Substitutions in a minibinder against a STAS/SEC14 domain-containing protein

The target is a STAS/SEC14 domain-containing protein from Maricaulaceae.

Target sequence: MTDLRLERFELEGANVFCARLLGVNRFAQSRENAAALAERLVREQRDGLILDYRACTLDHTIEQFAEIAEIFIARVPKTCRIAYVYGPDNMMHALVMTKRLKAAGYPAAAFADWEGAEGFARKTGR

Starting binder sequence: RKEAIERVLRNIPYLEAFVKDDDSEEAKELLKEYLTEARRLKRADEEGEDEEEIEEILKKIDEIEEKFVEYVNNSDDQ

Predicted complex (target, then binder):
Amino acid sequence: MTDLRLERFELEGANVFCARLLGVNRFAQSRENAAALAERLVREQRDGLILDYRACTLDHTIEQFAEIAEIFIARVPKTCRIAYVYGPDNMMHALVMTKRLKAAGYPAAAFADWEGAEGFARKTGR
Amino acid sequence: RKEAIERVLRNIPYLEAFVKDDDSEEAKELLKEYLTEARRLKRADEEGEDEEEIEEILKKIDEIEEKFVEYVNNSDDQ
């Protein structure tokens, strides 16, 4: 297990911010990263976000995931399209987050591959 | 393979909580299917290390997981 790293980048030709998480994503770091990410999406007026969890591990409780979702819900504009890319070990984490975000009114979806997530996040409107 | 089995068992509390909160008939049915295959997986693991049988059950579980994802992605919260 290695410390968490984030790879940050943008899609070419689209106002979509991307973050790939690598390593062990502990709850305290996840909270800090979620808050920083939410602030960035607002500051940069992003239309979309892709979060790639395929290379990270998480061990958050269900209540801890709810706290992370609330951080996004408090700050991120409802127009921001949010796509999760999951691997075999974190599909449920992506599902829980996606369901909560959709219930709060976000255009959100979870994908097993990058291509699906990119297509979703790149769309205009909801 | 033991990692995959541990993953499936670890997912159960998350799925149960998800279905309890969602309370839809489709989610409940998917949970029932998931639990059925998870019990088969646990039994198959306890009875031996037949990798072909374990792999078949894991494939079915993967299909159920994909249905959960499709359900969530396509749900229309009003």

All structures and outcomes described here are model predictions, and none has been tested by experiment.

The first trial makes the substitution N11D in the binder's first helix, and predicted affinity is essentially unchanged. Aspartate, similar in shape to asparagine, rests against target M92 as before. Binder R10 gains a hydrogen bond to the backbone of target D89 without evident benefit, so the starting design remains the current lead.

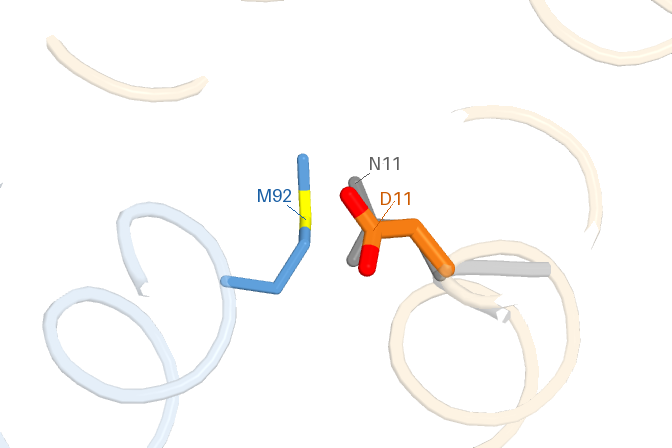
N11D beside target M92, with the old side chain in gray, the new one in orange and the target in blue. These views use one predicted model apiece and draw its polar contacts as dashes; the text follows the consensus of the predictions, so the two can differ.

The variant carrying V69F and N73V, both in the third helix, is a weaker predicted binder than the current lead. F69 touches target Y86, M91 and L95, as valine did. V73, however, gives up asparagine's packing against target A109 and its hydrogen bonds with target K102 and the A110 backbone. Binder D22 and V72 also lose contacts. The missing hydrogen bonds are a plausible cause, but neither substitution is tested alone, and both are dropped.

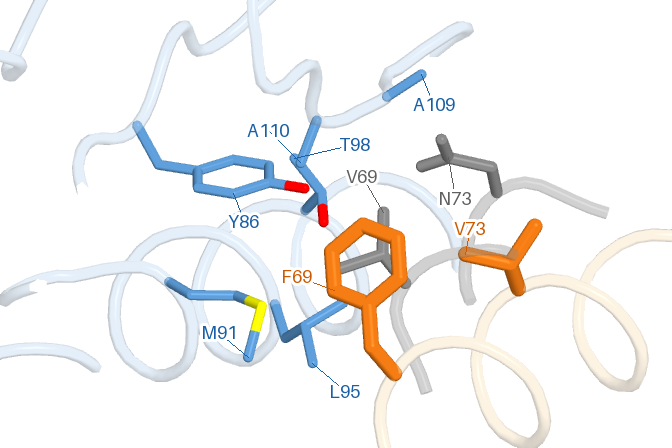
V69F and N73V with target Y86, M91, L95, T98, A109 and A110.

D22Q, in the first helix, makes no real difference to modelled binding. Aspartate forms a salt bridge with target K99, whereas neutral glutamine only grazes it. That charge pair appears to contribute little, and the current lead stands.

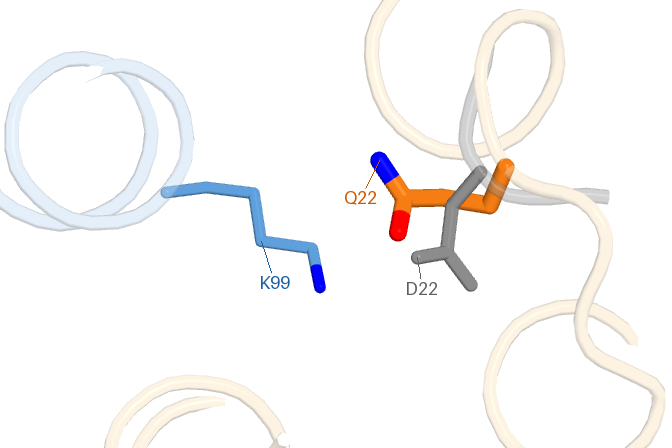
D22Q with target K99.

Introducing A17E into the same helix keeps predicted affinity about level. Alanine and glutamate both lie against target I62, and the added carboxylate finds no new partner. The substitution is not kept.

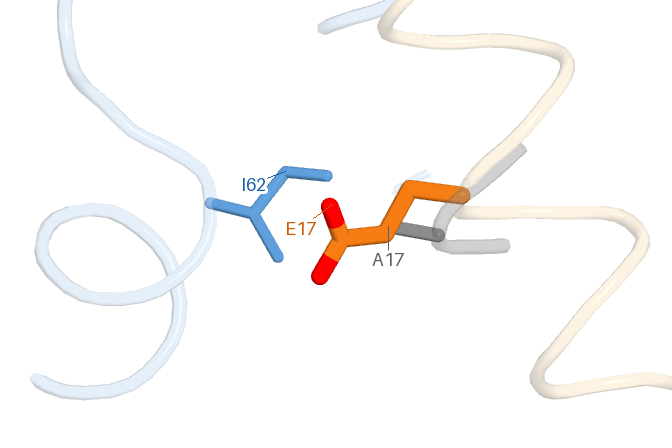
A17E with target I62.

With Y14K, also in the first helix, predicted binding goes up. Tyrosine contacts target I62, F65 and M92 and hydrogen bonds to the H60 backbone. Lysine keeps I62 and M92, exchanges F65 for target H93, and bonds to the backbone of target D89 instead. Elsewhere, binder F18 reaches target L95 and binder S75 reaches target K99. A flexible chain that can both pack and donate a hydrogen bond may let the binder settle more comfortably. This variant becomes the current lead.

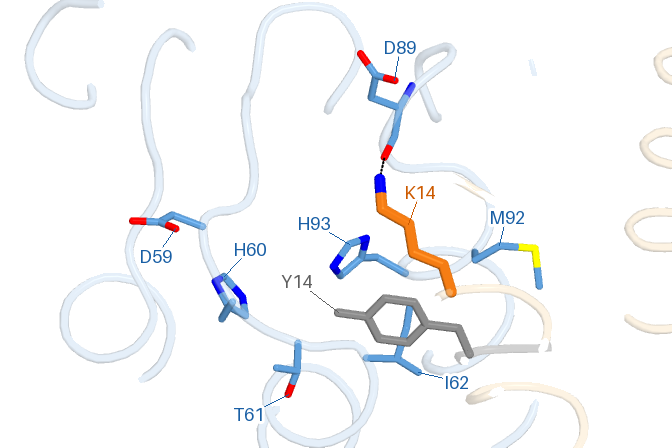
Y14K with target residues including H60, I62, D89, M92 and H93.

Predicted affinity improves after D77F, in the binder's C-terminal loop. Aspartate touches only target A103, while phenylalanine also covers target K99 and K102. Lysines have long hydrocarbon stems beneath their charged tips, which probably offer the ring a nonpolar surface. Binder F18 and D21 gain contacts with target K99, the latter a salt bridge, and binder V69 meets target A110. Meanwhile, binder K14 lets go of target D89 and H93, and binder A17 leaves target I62. D77F joins Y14K in the current lead.

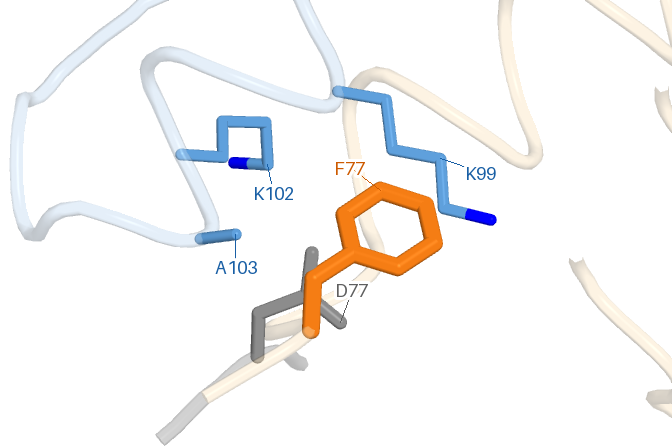
D77F with target K99, K102 and A103.

The variant combining K14F and Q78K is predicted to bind more weakly than the current lead. Position 14 moves from target M92 to I62 and H93, and the binder's last residue loses most of its contact with target A103. Binder D21 and V72 both disengage from target K99. The result fits the earlier preference for lysine over an aromatic ring at 14, but Q78K could equally be responsible. Neither is kept.

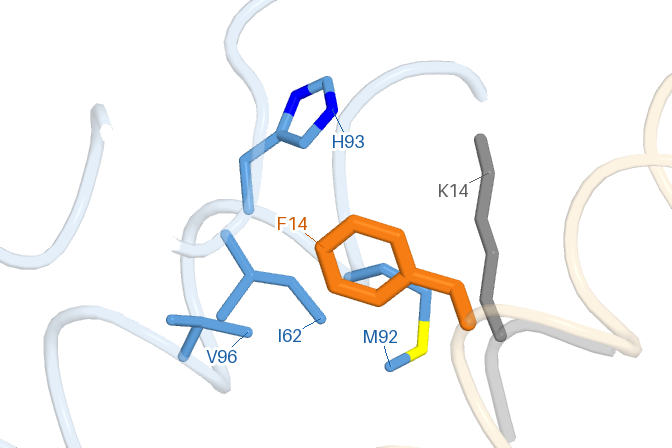
K14F with target I62, M92, H93 and V96.

F77W makes the design bind worse in the model. Tryptophan meets the same target residues as phenylalanine, K99, K102 and A103, so these contacts alone do not explain the decline. Binder Q78 loses target A103, and a salt bridge between binder R10 and target D89 disappears, suggesting that the bulkier ring may shift the binder. F77 stays.

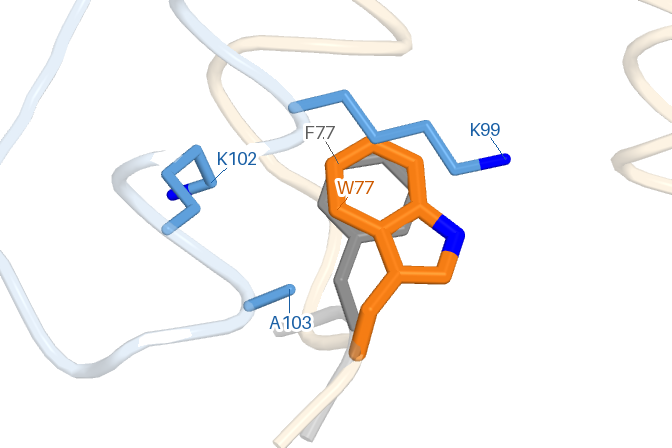
F77W with target K99, K102 and A103.

Introducing F77V lowers predicted affinity sharply. Valine still touches target K102 and A103 but no longer reaches K99. Binder V69 loses target A110 and binder Q78 loses target A103, and a new salt bridge from binder D21 to target R100 does not compensate. Taken with aspartate and tryptophan, this suggests that the site selects for size and shape as well as hydrophobicity. The current lead keeps phenylalanine.

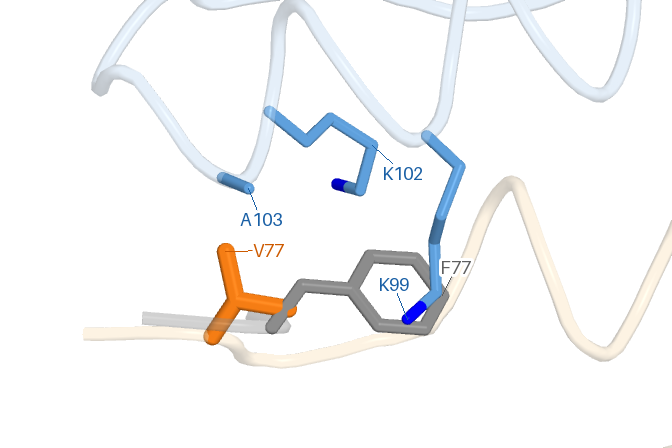
F77V with target K99, K102 and A103.

With A17K in the first helix and E63G in the third, predicted binding goes up. Neither original residue has a stable target contact in the current lead. Afterward, binder K17 just brushes the target's own E63, and binder G63 still has no lasting partner. Binder F68 gains target L95 and binder Q78 gains target G105, while the salt bridges made by binder R10 and D21 are lost. Both substitutions make the binder less negative and might adjust how it sits, but the contacts give no clear explanation, and neither can be credited alone. Both enter the current lead.

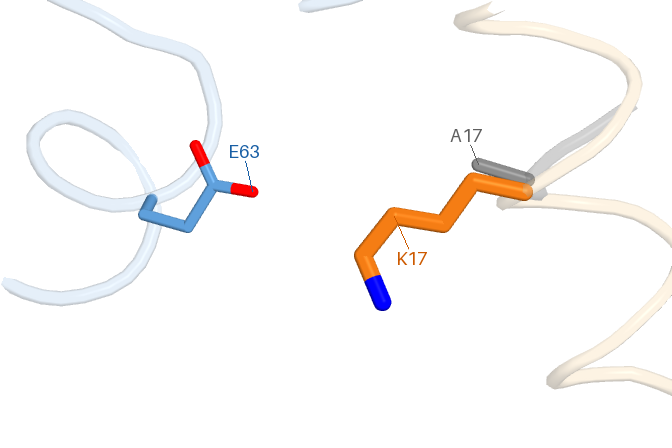
Binder substitution A17K with target E63.

Predicted affinity is about the same after E3Q, near the start of the first helix. Glutamate sits close to the similarly charged target D89, and glutamine removes that pairing without forming a contact of its own. Any repulsion seems minor, and the substitution is set aside.

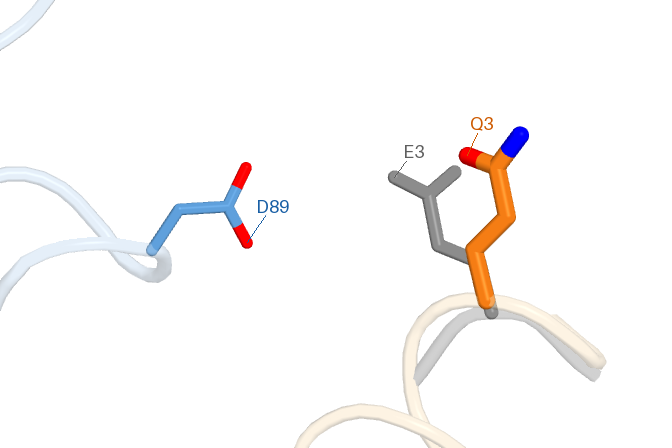
E3Q with target D89.

The V72I variant is comparable to the current lead in computed binding. From the third helix, either branched side chain nestles against target L95, T98 and K99. The extra carbon appears to be tolerated, and binder F18 picks up target V96, but with no clear gain the current lead retains valine.

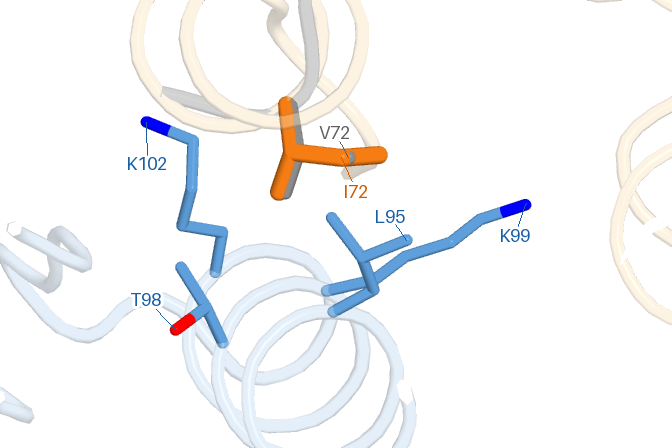
V72I with target L95, T98, K99 and K102.

S75P, in the C-terminal loop, makes modelled binding far worse. Serine's backbone hydrogen bonds to target K102, a residue that proline hardly reaches. Proline has no backbone amide hydrogen and restricts the shape of the chain, and either property could disrupt this loop. Binder F77 also loses target A103, binder V72 loses target K99, and even the distant binder R7 loses target P88. Serine is retained.

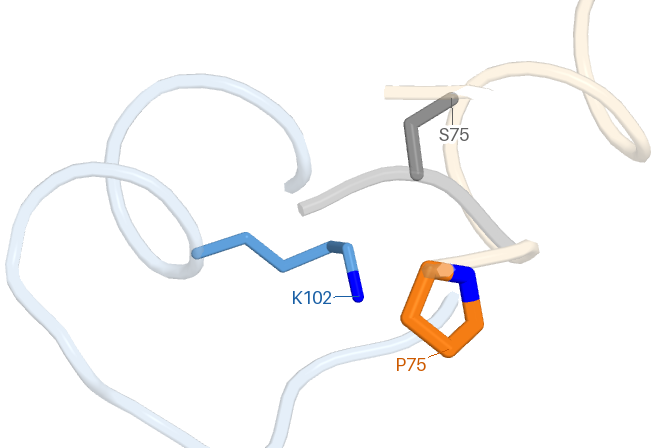
S75P with target K102.

Introducing R7L into the first helix leaves predicted affinity roughly where it was. Arginine lies against target P88 and D89 and forms a salt bridge with the latter, while leucine keeps only the P88 contact. As at binder position 22, the salt bridge looks dispensable. The current lead is unchanged.

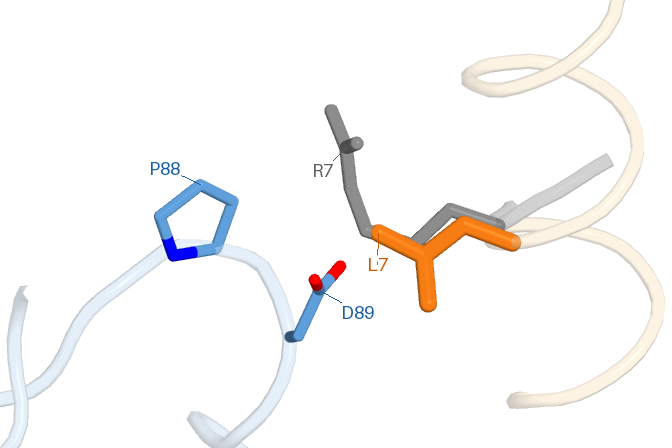
R7L with target P88 and D89.

With E3K, predicted binding stays put. Reversing the charge could in principle turn repulsion from target D89 into attraction, but lysine makes no persistent contact. Since negative, neutral and positive side chains fare alike, this position is probably too peripheral to matter much. E3 remains.

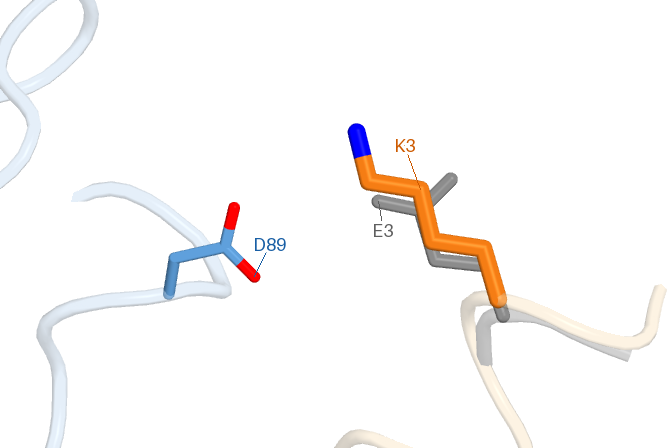
E3K with target D89.

Predicted affinity is greatly reduced after F18N in the first helix. Phenylalanine spans target M92, L95 and K99. Asparagine keeps M92 and hydrogen bonds to K99, but loses L95. Binder F68 also leaves target L95, and binder Q78 leaves target G105. New contacts from binder R10 to target D89 and from binder V69 to target M91 do not make up the difference. A small polar group apparently cannot replace a ring on this nonpolar surface, so F18 stays.

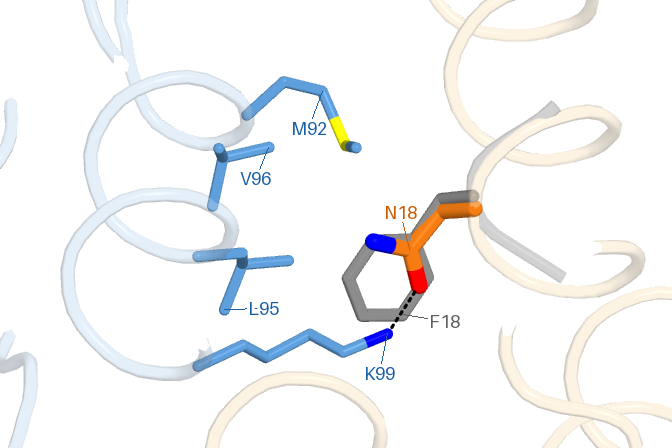
F18N with target M92, L95, V96 and K99.

The best design overall carries Y14K, A17K, E63G and D77F. It is predicted to bind far better than the starting design, and its interface is modelled with confidence.

Final binder sequence: RKEAIERVLRNIPKLEKFVKDDDSEEAKELLKEYLTEARRLKRADEEGEDEEEIEEILKKIDGIEEKFVEYVNNSDFQ

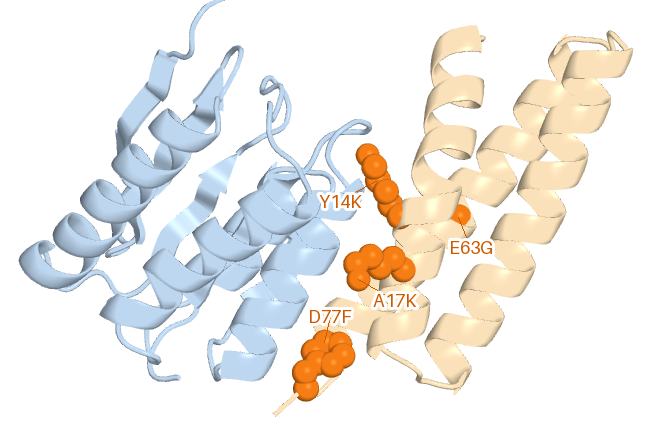
The whole final complex, with the target in pale blue, the binder in pale orange and the side chains that differ from the start as orange spheres.

Against this target, the predictions favor nonpolar packing along the helix that bears target M92, L95, K99, K102 and A103. On the binder, that means phenylalanine at 18 and 77, supported by L15, F68, V69 and either valine or isoleucine at 72. Lysine is preferred to tyrosine at 14, and K17 with G63 is favored as a pair. The favored designs also preserve the hydrogen bonds from binder N73 to target K102 and A110, and from the backbone of binder S75 to target K102, although the role of N73 is never isolated.

The predictions argue most strongly against asparagine at binder position 18, proline at 75 and valine at 77. They also disfavor tryptophan at 77, V69F combined with N73V, and K14F combined with Q78K. The charge changes tried at binder positions 3, 7, 11 and 22 make little difference, so the predictions favor well-fitted side chains and an intact C-terminal loop over additional salt bridges.